# A nanobody against a bacterial GIY-YIG domain-containing protein

Target sequence: MSRALAYRSEALSALTNEIGVYALCDLDGHPIYVGQSVDGIRNRVRRHLTSARSDVIANRQIDVWEIAYVWAWPVGDVSDVQPLEDAVFNHFDAVQPLMNGKSLAPSLLTPEWPDKQEVQVIEESDRQLRLDPAQRLPRQIQQYNLLVDYILNVKDAGHLKISLDAHFQRLVKYHQTFL

Starting nanobody: EVQLLESGGGLVQPGGSLRLSCAASGFTFRNYFMSWVRQAPGKGPEWVSGITGLVKAAYYADSVQGRFTISRDNSKNTLYLQMNSLRAEDTAVYYCARRRRGSLGDPSNLDLIDSRGQGTLVTVSS

Predicted starting complex, target first:
Amino acid sequence: MSRALAYRSEALSALTNEIGVYALCDLDGHPIYVGQSVDGIRNRVRRHLTSARSDVIANRQIDVWEIAYVWAWPVGDVSDVQPLEDAVFNHFDAVQPLMNGKSLAPSLLTPEWPDKQEVQVIEESDRQLRLDPAQRLPRQIQQYNLLVDYILNVKDAGHLKISLDAHFQRLVKYHQTFL
Amino acid sequence: EVQLLESGGGLVQPGGSLRLSCAASGFTFRNYFMSWVRQAPGKGPEWVSGITGLVKAAYYADSVQGRFTISRDNSKNTLYLQMNSLRAEDTAVYYCARRRRGSLGDPSNLDLIDSRGQGTLVTVSS
Repeated sequence: MSRALAYRSEALSALTNEIGVYALCDLDGHPIYVGQSVDGIRNRVRRHLTSARSDVIANRQIDVWEIAYVWAWPVGDVSDVQPLEDAVFNHFDAVQPLMNGKSLAPSLLTPEWPDKQEVQVIEESDRQLRLDPAQRLPRQIQQYNLLVDYILNVKDAGHLKISLDAHFQRLVKYHQTFL
Repeated sequence: EVQLLESGGGLVQPGGSLRLSCAASGFTFRNYFMSWVRQAPGKGPEWVSGITGLVKAAYYADSVQGRFTISRDNSKNTLYLQMNSLRAEDTAVYYCARRRRGSLGDPSNLDLIDSRGQGTLVTVSS
């Protein structure tokens, strides 16, 4: 097990395993994917970040090593899980498109958000190295190309094209930082 | 001890309005899906409406959709039902009900209710 994976596995042990909503956040602390679990947030996030059993990773939608933080919003009852996921998704997708590959209709609901837990899942020295524009831009171009190639050769799906567009908007920012 | 105390019932003419309240205590109110259930004379209980704890997503029986509005104020531990365009068939005892936590299923499933109040009578009559 690599040192980076060992650190991530240990850091995730502190993440709540309550039910609720989570966000996978990039090196800058901005959400890039919002999900939910009715079985346990920690278990679901471990599948994304430390296991080969993630459809999102298999579909090339996310570079797992761009993820530096996990946010969790545990809820007291399962009836709030799906509505809270929708509210959290809409909130952050409006700021910067998420990699989920979906769009939701606006809502008039005014939800109360639970207290957020934040866990850093990459060593700080490693995060600083990955933030270097000379390292980040080529890496994210490669991830974009992997998703294009996957769409062309494996799965031509509308939700993956939505993810690709979200990735492209992020590439514009990485490009500008590089300049 | 869980306590649910309904109020606001009364006699009203068809087409009229009433607002029911339910004061809750003895549990963390914001963590529970809450419902209104009614029982007309000589009939079984009928689920009317429900609302989630934090997001406040609301659900309604077809018979009341568009006429009734469920709401909650978690800072006051209070559940509400605004009833408009009342009809004679809305005559019933109305109960505030708490759904068992962690229950997966239809909002209207009465078997998931673990607590209810004594009820408040609503009579719609000319």

The site comprised a helical stretch of the target, including V78, S79, D80, P83 and L84, and loop residues around G76 and P111. The nanobody's CDR2 hydrogen-bonded to target D80 through T52 and the backbone of G53, L54 and V55, while CDR1 and CDR3 met target residues G76 to S79.

All structures and effects described here are unverified predictions from a structural model, not measurements. Numbering is sequential along each chain and follows no antibody scheme. Residues belong to the nanobody unless assigned to the target. Each mutant was made from, and compared with, the best design so far, called the reference.

## CDR2 and the target helix

V55K replaced a valine that packed against target D80, P83, L84 and P111. The mutant was predicted to bind far less strongly and was discarded. It had no reliable binding pose, perhaps because a long, charged side chain suited this largely nonpolar patch poorly.

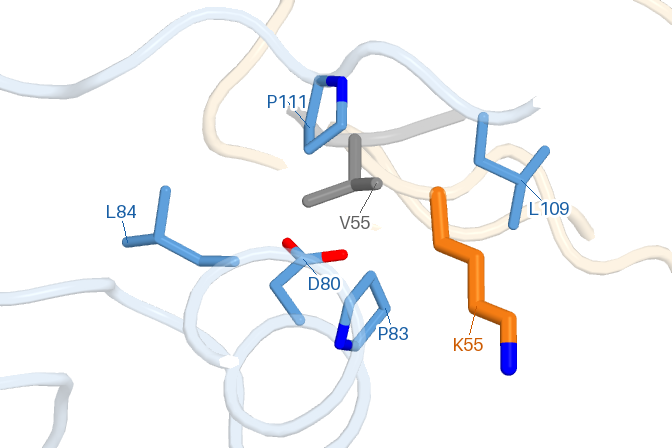
V55K near target D80, P83, L84 and P111, with the old side chain gray, the new one orange and target residues blue. These views use one predicted model apiece and draw its polar contacts as dashes; the text counts only contacts that most of the models share.

## CDR3 and CDR1 along target G76 to S79

R101L/P107Y/L110I altered CDR3, where R101 had hydrogen-bonded to the backbone of target G76, and P107 and L110 had made no lasting contact. In this mutant, the modelled association was stronger, and it became the reference. L101 lay against target D77, Y107 hydrogen-bonded to the backbone of target S79, and I110 still had no steady partner. Either new contact could have helped, but this comparison could not separate the substitutions.

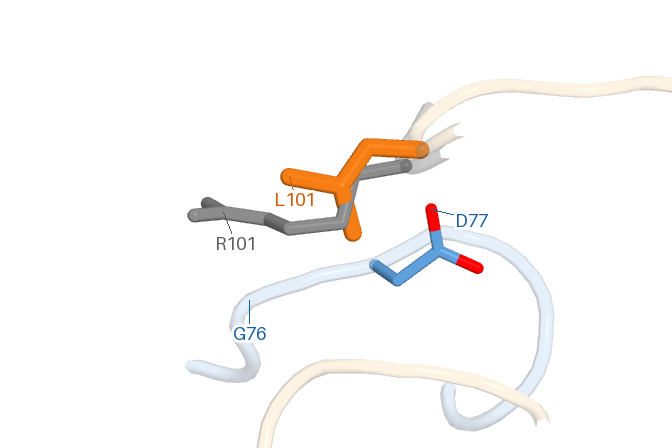
R101L beside target G76 and D77.

N31D/L104G/Y107P changed the CDR1 residue resting on target G76 and the CDR3 residues contacting target V78 and S79. The combination hurt predicted binding badly and was dropped. D31 only grazed target G76 and D77, G104 scarcely reached target V78, and P107 lost the hydrogen bond. Lost contacts and an added negative charge near target D77 were both plausible causes.

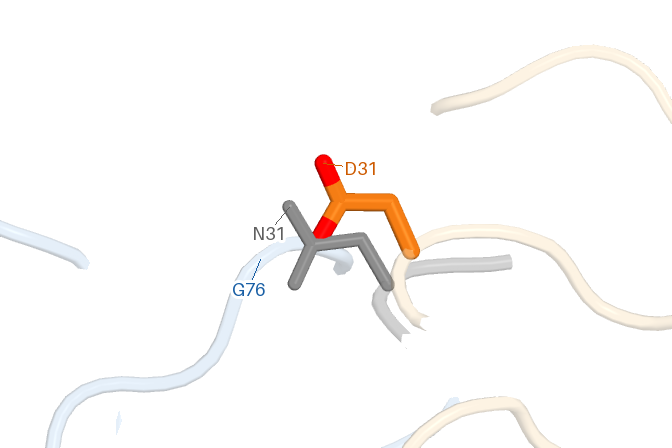
N31D beside target G76.

## CDR2 around target D80

L54R replaced a leucine that packed against target V75, D80 and P114, with backbone hydrogen bonds to target D80 and E112. The mutant was expected to bind much less strongly than the reference. R54 kept both hydrogen bonds and the contact with target P114, but lost the other packing. That packing seemed to matter more than any attraction between arginine and the nearby acids.

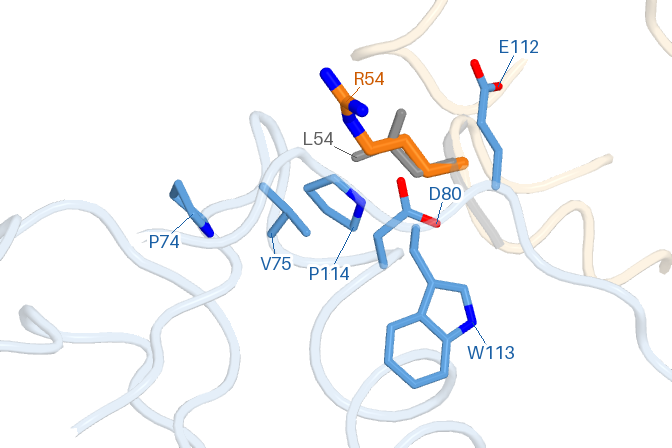
L54R among target V75, D80, E112 and P114.

V55R put arginine where valine had touched target P83, L84 and P111 and bonded through its backbone to target D80. The computed association was far weaker than in the reference. No dependable pose emerged. Like lysine, arginine was probably too long and polar for the space.

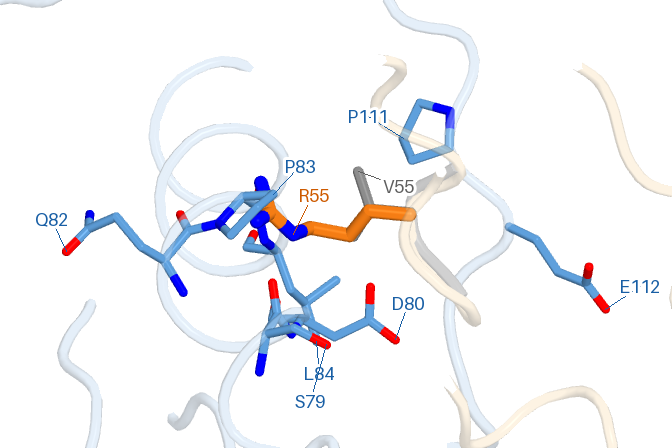
V55R laid onto the reference pose, near target D80, P83, L84 and P111.

V55N exchanged the same valine, on the same nonpolar patch, for a neutral amide of similar size. The substitution greatly hurt predicted binding. The nanobody could not be placed with confidence, suggesting that nonpolar character or branched shape mattered here, beyond length and charge.

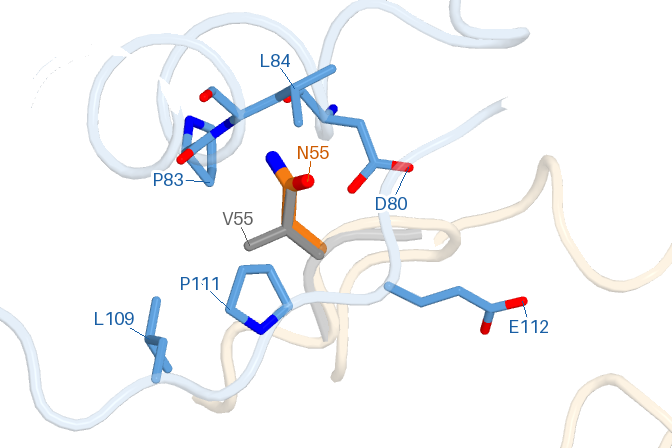
V55N laid onto the reference pose, near target D80, P83, L84 and P111.

T52H replaced the threonine that rested on target S79 and hydrogen-bonded to target D80. The mutant was predicted to bind far less strongly. Its pose was uncertain; an imidazole ring may have been unable to reproduce the short reach of threonine's hydroxyl.

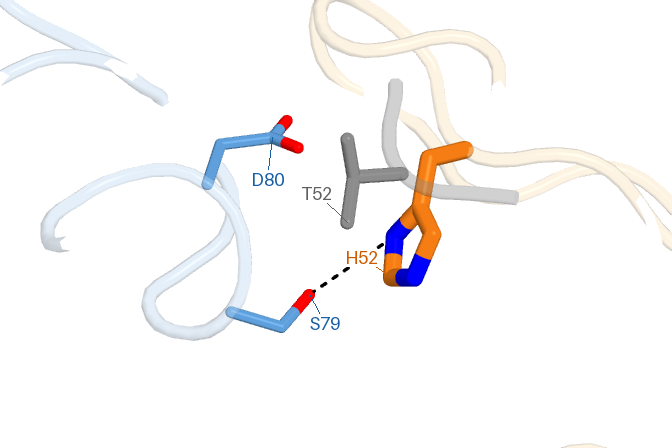
T52H beside target S79 and D80.

## The loops facing target V75 to D80

L101S shortened the CDR3 side chain lying against target D77. In this mutant, the modelled interaction was weaker than in the reference. Serine barely reached that aspartate, so leucine's larger packing surface was probably useful.

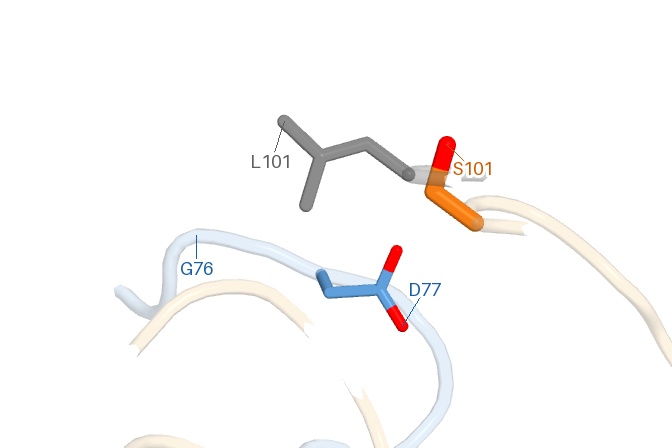
L101S beside target G76 and D77.

L54S/L101R/Y107P removed the leucine touching target V75, D80 and P114, and restored the starting residues where L101 and Y107 had met target D77 and S79. Together, the substitutions severely hurt computed binding. No trustworthy pose remained. Disturbing CDR2 and CDR3 at once may have removed too much support, but no single substitution could be blamed.

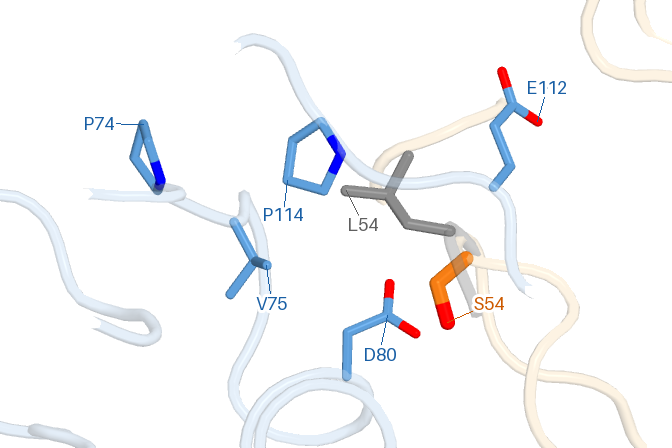
L54S laid onto the reference pose, near target V75, D80, E112 and P114.

L101R alone reverted the leucine that packed against target D77. The mutant was expected to bind less strongly, so leucine stayed. R101 regained its hydrogen bond to the backbone of target G76 but gave up the packing. This isolated a benefit of L101: even beside an acidic residue, its fit apparently outweighed arginine's charge and hydrogen bond.

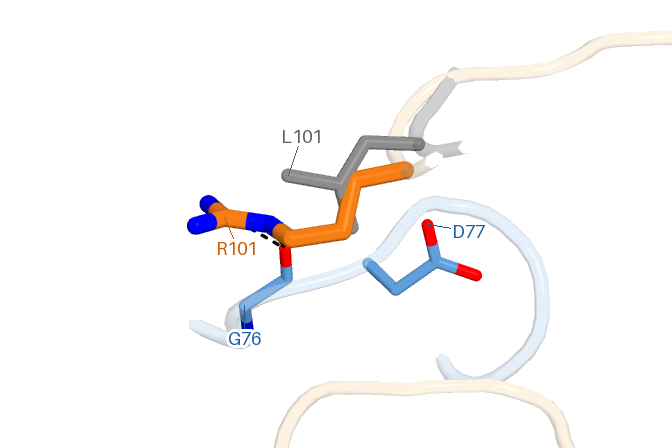
L101R beside target G76 and D77.

## The CDR2 turn against the helix

T52S removed a methyl group from the threonine contacting target S79 and D80, while keeping a hydroxyl. The predicted association was far weaker than in the reference. The pose was unresolved, so a hydroxyl alone seemed insufficient. The methyl may have supplied packing or held the hydroxyl in position.

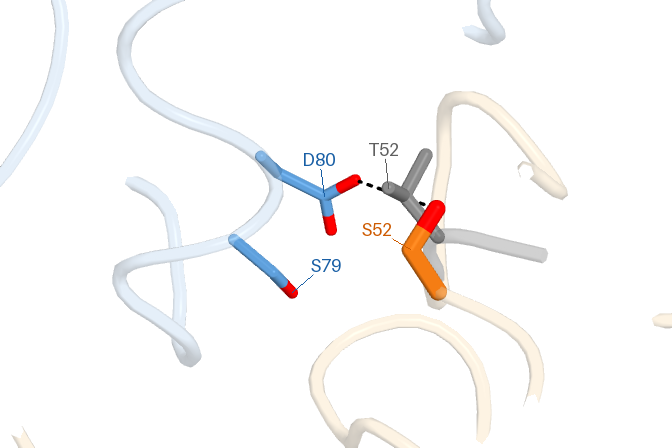
T52S beside target S79 and D80.

V55F introduced an aromatic ring where valine had met target P83, L84 and P111. The substitution sharply hurt modelled binding. No convincing pose was found. Since phenylalanine is also nonpolar, the position probably required a compact shape as well.

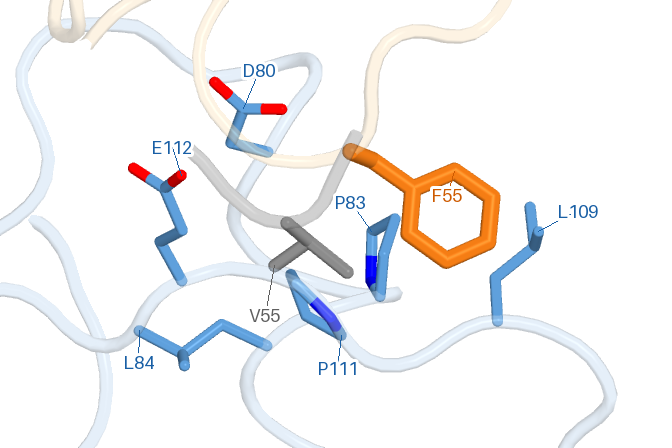
V55F among target D80, P83, L84 and P111.

T52K put a positive charge in place of the threonine hydrogen-bonded to target D80. The mutant was predicted to bind much less strongly. A salt bridge was conceivable, but no reliable pose supported one. As with histidine and serine, threonine's particular geometry appeared hard to replace.

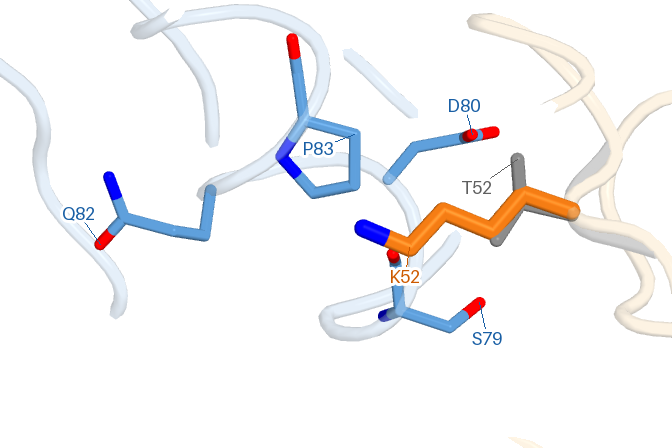
T52K laid onto the reference pose, near target S79, D80, Q82 and P83.

G53S added a side chain to the glycine whose backbone bonded to target D80. In this mutant, the computed interaction was far weaker, and the reference again stood. The nanobody had no well-defined placement. Glycine tolerates tight spaces and unusual backbone angles, and this turn may have needed either property.

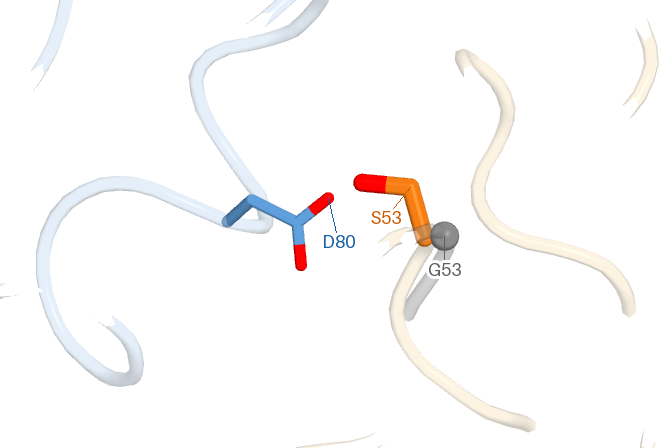
G53S laid onto the reference pose, beside target D80.

## CDR1 at target S79

F33Y added a hydroxyl to the ring resting on target S79. The substitution helped predicted binding, and this mutant became the reference. Y33 itself only brushed that serine. Elsewhere, Y59 gained packing against target L109, while N31 lost its contact with target G76. A small shift of the interface may have been responsible, since the contacts of Y33 did not explain the gain.

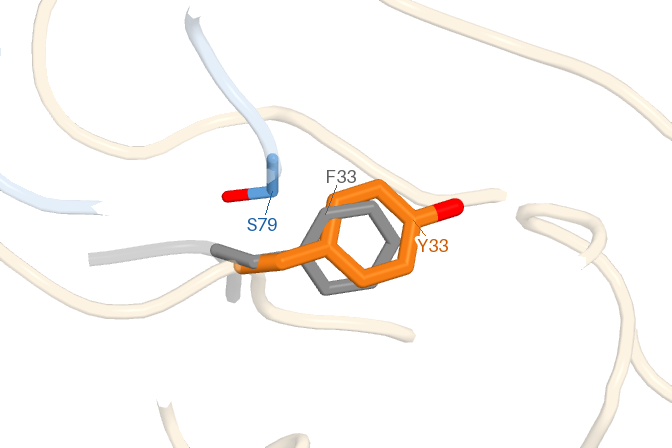
F33Y beside target S79.

## CDR2 and the target loop around E112

L54V/V55K/K56Y changed consecutive CDR2 residues. In the new reference, L54 touched target V75, V55 touched target D80, L84, P111 and E112, and K56 formed a salt bridge with target E112. The mutant was expected to bind far less strongly and was discarded. It lacked a credible pose. V55K had been damaging alone and might have sufficed, although shortening L54 and removing the salt bridge could also have contributed.

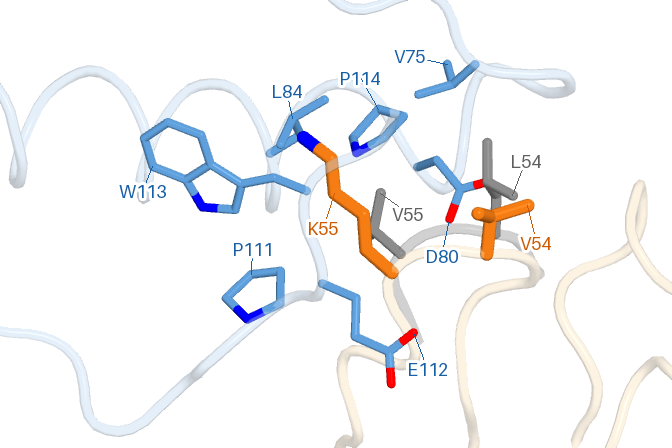
V55K and L54V laid onto the reference pose, near target V75, D80, L84, P111 and E112.

T52N/L54F/K56R replaced the threonine on target S79 and D80, the leucine on target V75 and the lysine paired with target E112. The modelled association was far weaker than in the reference. No pose could be trusted, although each substitution preserved its broad chemical class. Shape probably mattered, especially given the earlier results at position 52, but the individual effects were not separable.

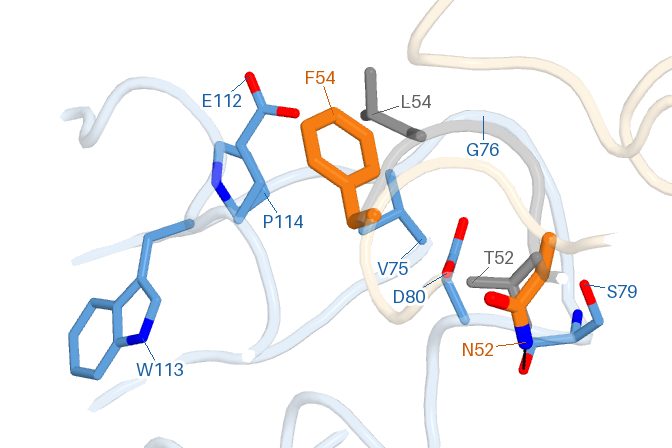
L54F and T52N among target V75, S79, D80, E112 and P114.

V55K/Y59R/G102M changed the valine lying between target D80, L84, P111 and E112, the tyrosine on target L109, and the CDR3 glycine whose backbone bonded to target D77. The combination hurt predicted binding and was not kept. The nanobody adopted a different pose. K55 contacted target D132 and P133, R59 formed salt bridges with target E123 and D126 while sitting near the like charge of target R3, and M102 packed against target P138 and I141. Because these contacts lay on another surface, they gave no evidence that the original site tolerated lysine at position 55.

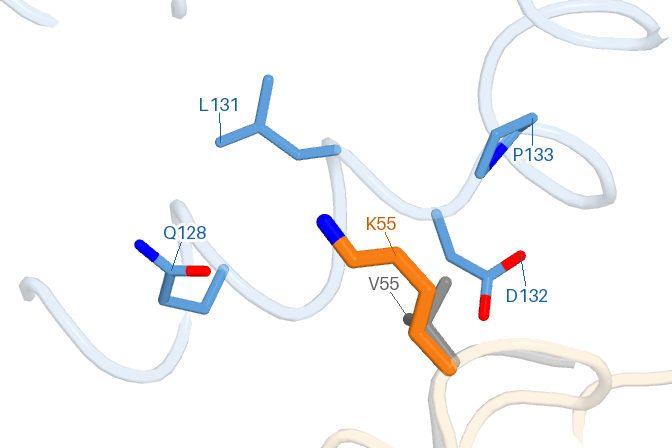
V55K with the reference nanobody laid onto the new pose, near target Q128, L131, D132 and P133.

## The interface as a whole

The best design was F33Y/R101L/P107Y/L110I. It was predicted to bind far better than the starting nanobody, with moderate confidence in its modelled interface.

Final nanobody: EVQLLESGGGLVQPGGSLRLSCAASGFTFRNYYMSWVRQAPGKGPEWVSGITGLVKAAYYADSVQGRFTISRDNSKNTLYLQMNSLRAEDTAVYYCARRRLGSLGDYSNIDLIDSRGQGTLVTVSS

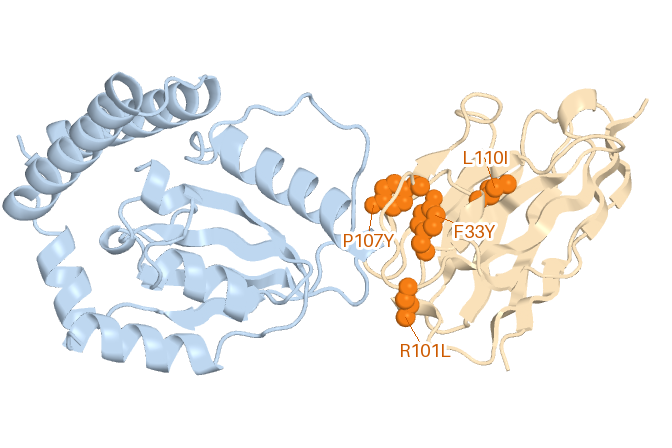
The final complex, with the target pale blue, the nanobody pale orange and the side chains of F33Y/R101L/P107Y/L110I as orange spheres.

The predictions favored a closely fitted CDR2 around target D80: threonine at 52 for its hydroxyl and branched shape, glycine at 53, leucine at 54 against target V75, and compact, nonpolar valine at 55 against target L84 and P111. K56, A57 and Y59 extended the interface to target E112, P83 and L109, respectively, although none was tested alone.

In CDR1, the predictions preferred tyrosine to phenylalanine at 33. In CDR3, they preferred leucine at 101, packed against target D77, to serine or arginine. The favored design also placed G102, L104 and Y107 against target D77, V78 and S79, though their separate contributions remained unresolved.

The predictions argued against charged, polar or bulky residues at 55, and against even small changes at 52 and 53. They also disfavored adding positive charge merely because the site was acidic: at 52, 54, 55 and 101, a well-fitting neutral side chain did better.